Researcher: The target is a GyrI-like domain-containing protein from Paenibacillaceae.

Target sequence: MMTNLDDIVEARICKFESLVLIGFSGQSMEEEDTVFRKLNERMNEIANAKSHVQYLVVSGKNPIPFVGIEVTASGNVPNGMNVMIIPVGEYVVFKFKKEHIGEFWSHVCTIDNQQKYRIDLSKPRFEIFKPELQGSEFIEWYIPT

Starting minibinder: MSEEELNERKEYAKADNFMGYIFQVQEAKSGEEAEQARREIEEARERDLLTEENFEKLMEMLRSL

The two are predicted to dock like this:
Amino acid sequence: MMTNLDDIVEARICKFESLVLIGFSGQSMEEEDTVFRKLNERMNEIANAKSHVQYLVVSGKNPIPFVGIEVTASGNVPNGMNVMIIPVGEYVVFKFKKEHIGEFWSHVCTIDNQQKYRIDLSKPRFEIFKPELQGSEFIEWYIPT
Amino acid sequence: MSEEELNERKEYAKADNFMGYIFQVQEAKSGEEAEQARREIEEARERDLLTEENFEKLMEMLRSL
């Protein structure tokens, strides 16, 4: 039924200024829920937070999760937390229904789609847990060019 | 993030693992690296870190090397 990525996604280009996050890293993707729980428990310790909107950042080809919130500066890191920087640059934002996430990753990893959308999966990619997406059937992934 | 959303994320983590193994298989340059990838993929399946569908796709990729 669905034969390519265009059938399941809306894509747009977004330009980001550098963002500074403070939060927690895991060592493998199965630790994702653990690091979110740590952030939920300790997020209020982050004094210079710009908002409590949570970010998931996944490293490139060897996927390792980081979860955190945006801060105004990289100082004052609570004990046991880490800094992650989202680099300035262009990102393709893929919006699709959550039910299609397996198919999305299966298709986006092909060389044809990486070239078509001009994305670099060797760089960190991220998800923003925006209030307007909570409770919806949709998910957005930001993948750098 | 709610407990329900956190439980949902466990399944999404399998999709990220799948992508990591795709790259590992694609970048294997020797029989030794391919065999290492096979062992890690089989272990991941045993630990329920991959869906059965994605495990089978990875095994097919390995057989085509």
């Amino acid at each position: 039924m669905m034969t390519n990525l265009d059938d399941i996604v809306e894509a747009r280009i977004c330009k980001f200024e550098s963002l500074v996050l403070i939060g927690f890293s895991g060592q493998s993707m199965e630790e994702e829920d653990t690091v979110f729980r740590k952030l939920n428990e300790r997020m209020n310790e982050i004094a210079n937070a710009k908002s409590h909107v949570q970010y998931l950042v996944v490293s490139g080809k060897n996927p390792i999760p980081f979860v955190g919130i945006e801060v105004t500066a990289s100082g004052n890191v609570p004990n046991g937390m880490n800094v992650m920087i989202i680099p300035v640059g262009e990102y393709v934002v893929f919006k699709f229904k959550k039910e299609h996430i397996g198919e999305f990753w299966s298709h986006v990893c092909t060389i044809d789609n990486q070239q078509k959308y001009r994305i670099d999966l060797s760089k960190p990619r991220f998800e923003i847990f925006k209030p307007e997406l909570q409770g919806s059937e949709f998910i957005e992934w930001y993948i750098p060019t | 993030m709610s407990e329900e959303e956190l439980n949902e994320r466990k399944e999404y983590a399998k999709a990220d693992n799948f992508m990591g193994y795709i790259f590992q298989v694609q970048e294997a340059k020797s029989g030794e690296e391919a065999e290492q990838a096979r062992r890690e993929i089989e272990e991941a399946r045993e630990r329920d870190l991959l869906t059965e569908e994605n495990f089978e796709k990875l095994m097919e990729m390995l057989r085509s090397l």

Modeller: Every structure and binding effect here is a computational prediction, not a measurement.

Researcher: Does R9Y/D16V/F23D improve the binder's hold on the target?

Modeller: No, a large regression is predicted. No reliable pose emerges, so the new contacts are unknown. In the binder's first helix, R9 forms salt bridges with target E32 and E127, D16 pairs with target R125, and F23 lies against target K61 and L121. Removing all that together may be too much, and the starting design remains the incumbent.

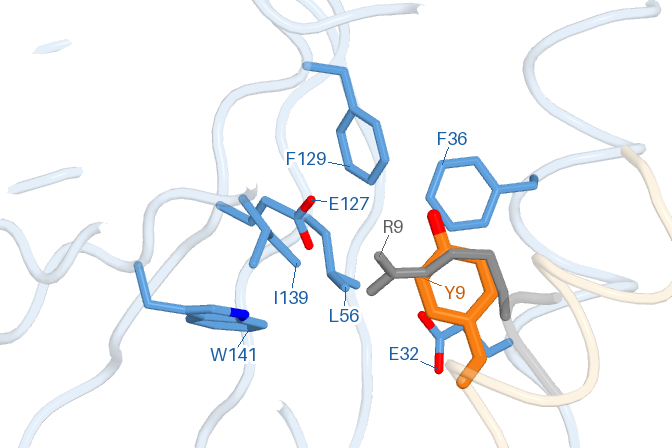
R9Y near target E32, E127 and F129, with the old side chain gray, the new one orange and target residues blue. Each close-up shows one of several predicted models, with close polar atoms joined by dashes; the description keeps to bonds found in a majority of the models.

Researcher: How does D16Q alter recognition of the target?

Modeller: Predicted recognition improves, making this the incumbent. Aspartate pairs with target R125 but sits near the like charge of target E32. Neutral glutamine hydrogen-bonds to R125 and reaches target P63 and W105, probably keeping a useful polar link without the repulsion. Binder N17 also gains a hydrogen bond to target E30.

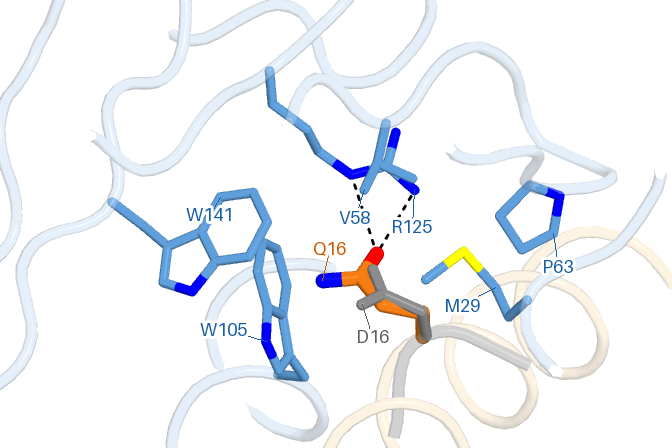
D16Q among target M29, P63, W105 and R125.

Researcher: What is the expected outcome of Q36E?

Modeller: Likely comparable to the incumbent, so it is not kept. This position in the binder's second helix makes no lasting target contact with either side chain, leaving the added charge without an obvious partner.

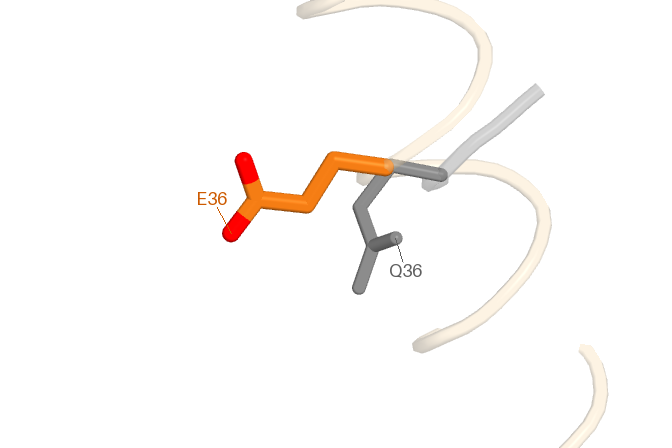
Q36E, with no target residue close enough to draw.

Researcher: Is Q16S/F23R/Q26R a poorer binder than the incumbent?

Modeller: Yes, it is predicted to be poorer. The pose shifts: R23 leaves target K61 and L121 to pair with target E32 and E127, while R26 pairs with target E32 and D33. The shorter S16 still bonds to target R125 but loses M29 and P63. The new salt bridges apparently fail to repay the lost packing.

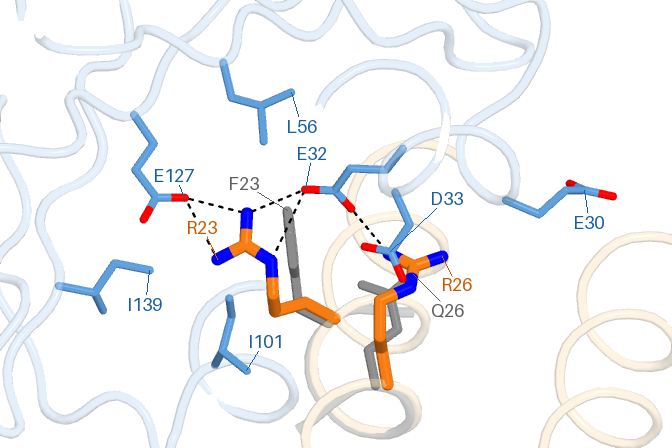
F23R and Q26R near target E32, D33 and E127, with the old binder laid onto the new pose.

Researcher: Does E3N/Q16Y/F23R improve binding?

Modeller: No, the prediction is a large regression, without a dependable pose. Binder E3 only grazes target R37, but the other swaps replace the glutamine bonded to target R125 and put a charge beside target K61 and L121. Either could be disruptive.

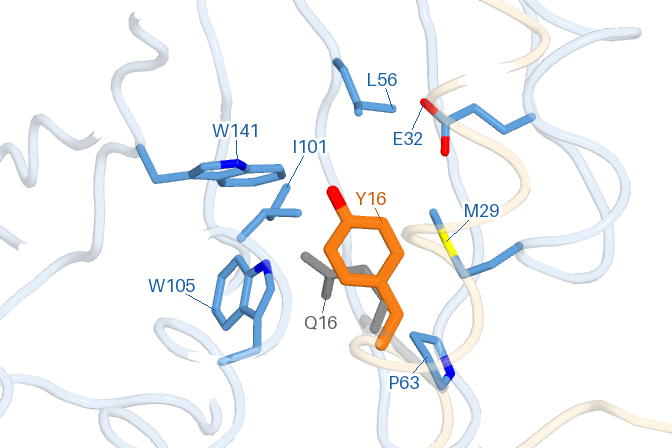
Q16Y near target M29, P63 and W105.

Researcher: How does F18Y/Y21L/F23L change recognition?

Modeller: Modelled recognition improves greatly, and this becomes the incumbent. Y18 keeps the contact with target S106, and L21 just brushes target K61. L23 retains target K61 and L121 and adds C109. Nearby, binder Q24 and Q26 gain hydrogen bonds to target N62 and the C109 backbone. Leucine may let the helix settle more snugly, though no swap can be credited alone.

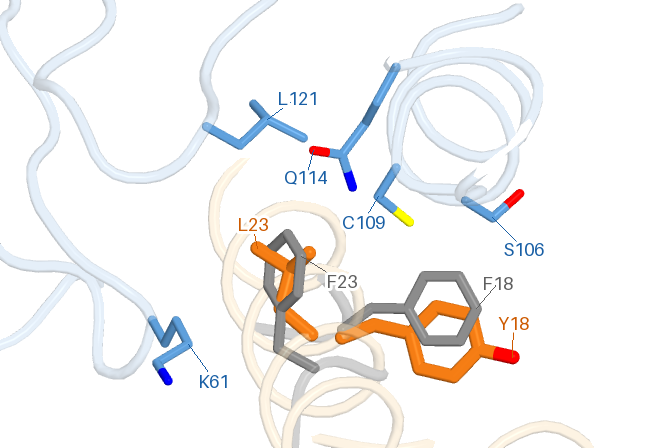
F23L and F18Y beside target K61, S106, C109 and L121.

Researcher: What should we expect from L49E?

Modeller: Binding is likely comparable, and the incumbent stays. In the binder's loop, a leucine touching target E30 becomes a like charge beside it, and binder R47 loses its salt bridge to E30. That looks unfavorable, so the contacts do not explain the tolerance.

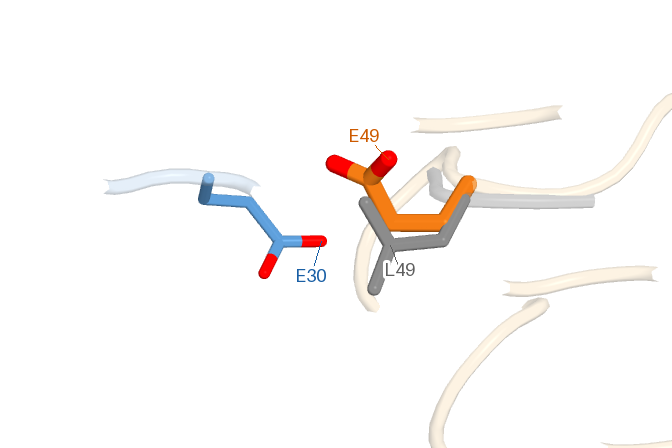
L49E next to target E30.

Researcher: Is A13L/L21A/R47K a poorer binder?

Modeller: Yes, far poorer in the prediction. L13 still meets target M29 and A21 still skims target K61, but K47 lacks arginine's bridge to target E30. The pose shifts, and binder R9 gives up target E127 while gaining D33. The added bulk at position 13 may push the helix out of place.

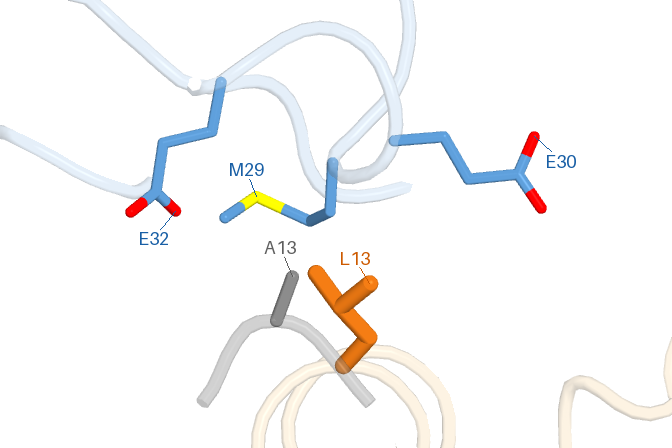
A13L near target M29, E30 and E32.

Researcher: Is M19N/E40Q/R47H an improvement?

Modeller: No, a large regression is expected. Binder M19 nestles among target W105, C109, L121 and R125, whereas the shorter, polar asparagine hardly reaches this patch. Binder position 40 remains marginal, and H47 loses target E30. Since that bridge also disappears with L49E at no evident cost, lost hydrophobic packing is the likelier cause.

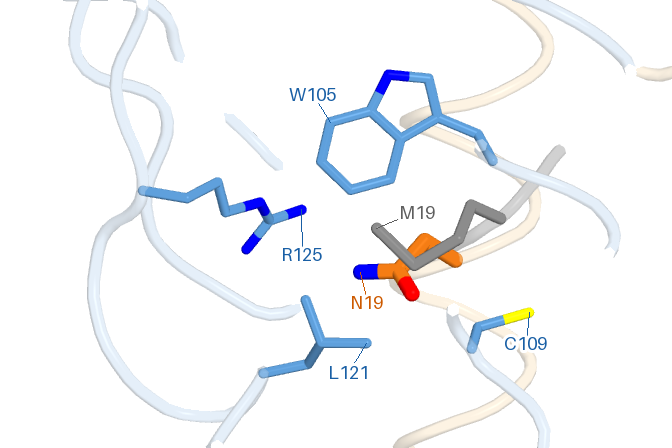
M19N facing target W105, C109, L121 and R125.

Researcher: What does M1Q/R9F/I22L do to recognition?

Modeller: Predicted recognition worsens sharply, leaving no trustworthy pose. In the incumbent, M1 touches target F36 and I22 rests against target S106 and C109. Changing these may matter, but phenylalanine also cannot replace R9's salt bridges to target E32 and E127.

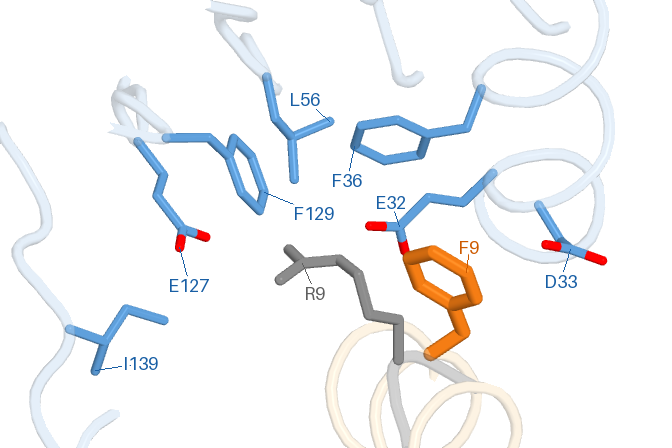
R9F near target E32, E127 and F129.

Researcher: What is the expected result of R9L/I22F/E27L?

Modeller: Likely severely impaired, again with no credible pose. The swaps remove the binder's charges facing target E32, E127 and K61, and add a ring beside target S106 and C109. Hydrophobic side chains seem poor substitutes here, although their separate effects are unknown.

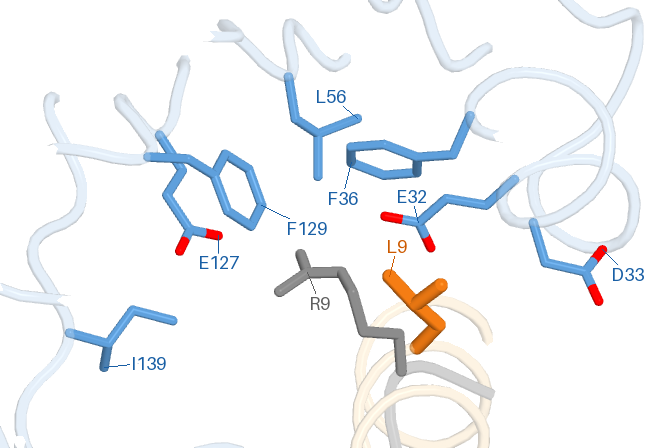
R9L near target E32, E127 and F129.

Researcher: Is G20D/L49E/L50I a poorer binder than the incumbent?

Modeller: No, it is predicted to bind better and becomes the incumbent. Binder G20 scarcely touches target K61, while D20 hydrogen-bonds to the backbone of target N62 and leans against P63. E49 sits by target E30, and I50 makes no stable contact. With L49E neutral on its own earlier, the new link to the target's loop is a plausible source of the gain, though it is not isolated.

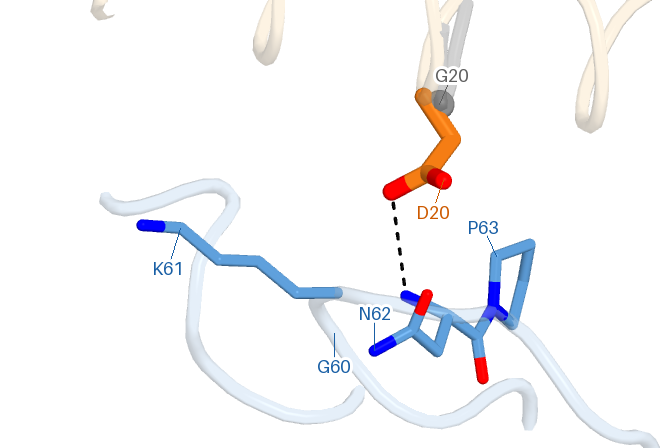
G20D against the target loop of G60, K61, N62 and P63.

Researcher: Does L6F/D20S/E40D improve binding?

Modeller: No, predicted binding is neither better nor worse, so the incumbent stands. F6 covers the same target D33, F36 and R37 as leucine, and D40 drops only a faint contact with target N62. S20 bonds to the target backbone at K61 instead of N62, suggesting that this position needs a hydrogen bond more than a charge.

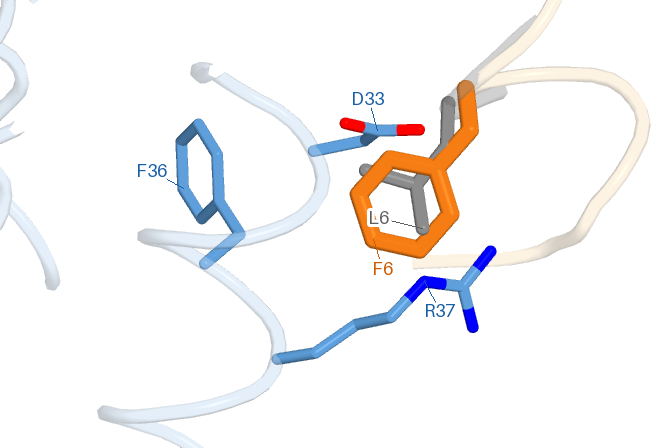
L6F beside target D33, F36 and R37.

Researcher: How does Q16Y/M19L/E27K affect recognition?

Modeller: It worsens greatly in the model. Y16 touches target M29, W105 and W141 but lacks the hydrogen bond to R125. L19 no longer reaches target L121, and K27 forfeits the bridge to target K61. Binder I22 and L23 also lose contacts, so the middle of the helix probably fits less well.

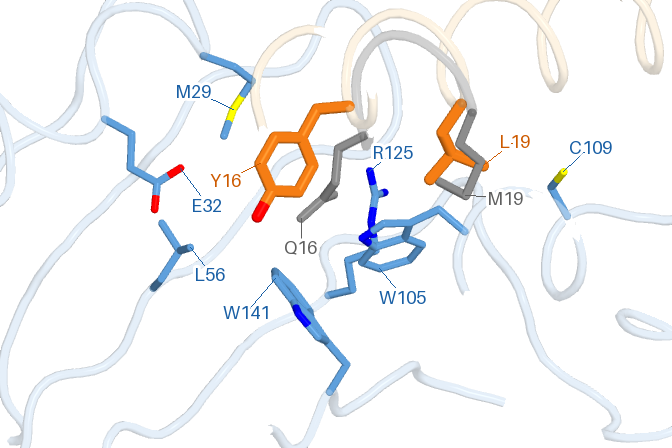
Q16Y and M19L near target W105, C109, R125 and W141.

Researcher: What is the expected outcome of E27Q?

Modeller: Likely comparable, with no change of incumbent. Glutamine loses the salt bridge to target K61, so that pair appears dispensable, perhaps because water competes for it.

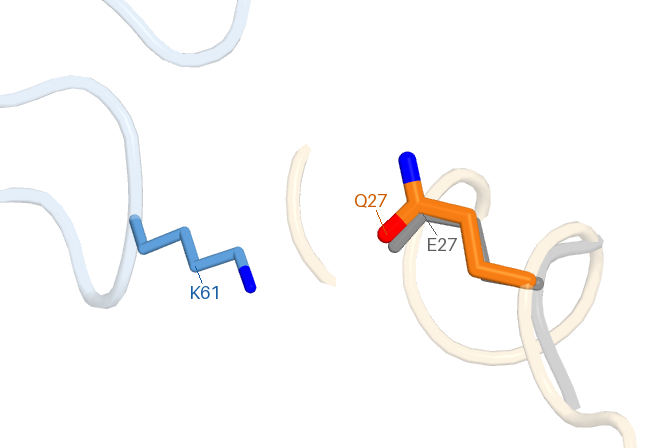
E27Q near target K61.

Researcher: Is R9I/Q16W/I22T a poorer binder?

Modeller: Yes, much poorer by prediction. I9 touches target E32 and F36 without forming salt bridges. W16 spreads across target M29, V58, W105, R125 and W141 but loses the hydrogen bond, and T22 lets go of target S106. Broader packing apparently cannot make up for these losses.

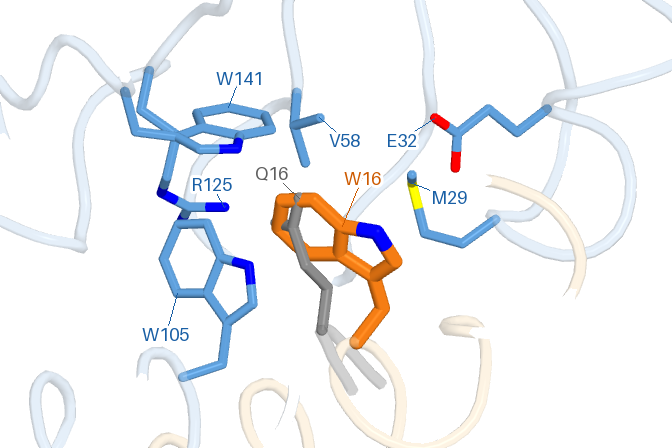
Q16W among target M29, V58, W105, R125 and W141.

Researcher: Does R9Q/D20V/E49K improve on the incumbent?

Modeller: No, a regression is predicted. Q9 touches target E32 but loses the salt bridges and target F129. V20 lies against target K61 and P63, with no side-chain group to bond to their backbone. K49 removes the like charge beside target E30, but any benefit seems outweighed.

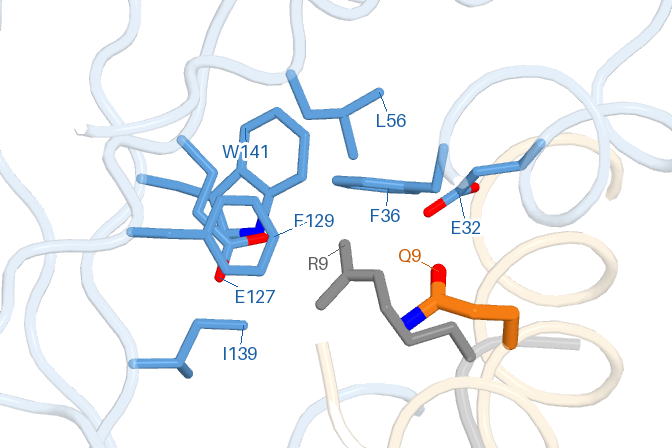
R9Q near target E32, E127 and F129.

Researcher: How does R9E alter recognition?

Modeller: Predicted recognition worsens sharply. The salt bridges to target E32 and E127 give way to a like charge beside E32, and binder M1 and E3 lose their contacts with target F36, F129 and R37. This lone swap supports arginine as an anchor for the start of the helix.

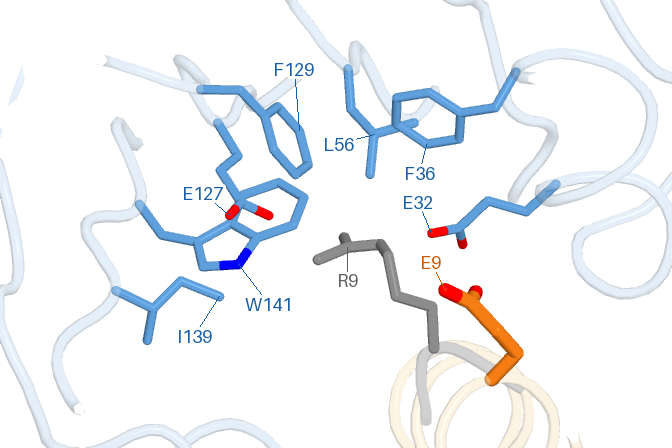
R9E facing target E32, E127 and F129.

Researcher: What should we expect from Q16F?

Modeller: Likely greatly impaired. Phenylalanine keeps target V58, W105 and W141 and adds M29, but cannot hydrogen-bond to R125, and binder I22 loses target S106. Despite its hydrophobic lining, this site seems to need a slimmer side chain with a polar tip.

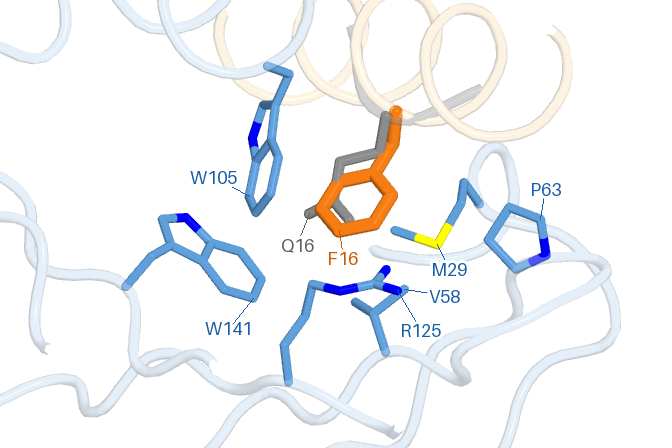
Q16F among target M29, V58, W105, R125 and W141.

Researcher: Which design is best overall?

Modeller: The incumbent carrying D16Q/F18Y/G20D/Y21L/F23L/L49E/L50I, which is predicted to bind far better than the start, with a confidently modelled interface.

Final sequence: MSEEELNERKEYAKAQNYMDLILQVQEAKSGEEAEQARREIEEARERDEITEENFEKLMEMLRSL

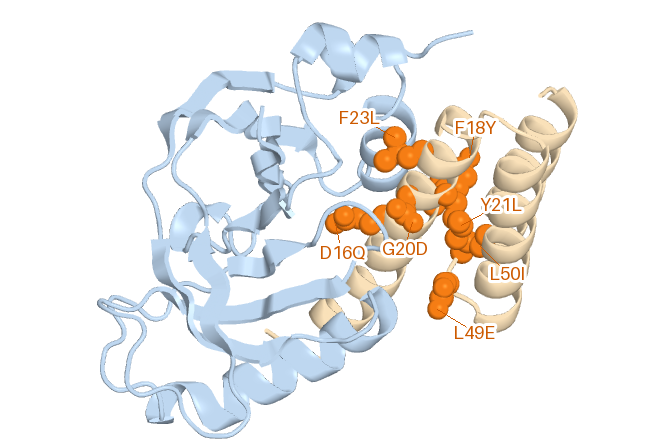
The whole final complex, with the target pale blue, the binder pale orange and side chains that differ from the start as orange spheres.

Researcher: What does this target want from a binder?

Modeller: The predictions favor an interface carried by the binder's first helix. The clearest preferences, each backed by single swaps, are arginine at position 9, paired with target E32 and E127, and glutamine at 16, lying against target W105 while bonding to R125.

Grouped swaps suggest hydrophobic M19, I22 and L23 around target C109, and a small hydrogen-bonding residue at 20, aspartate or serine, for the backbone of the target's K61 to P63 loop. Binder positions 27, 36 and 49 tolerate the single swaps tried.

The predictions argue against removing or reversing the charge at 9 and against aromatic rings at 16. Less firmly, they disfavor extra bulk at 13, a short polar residue at 19 and a charge at 23.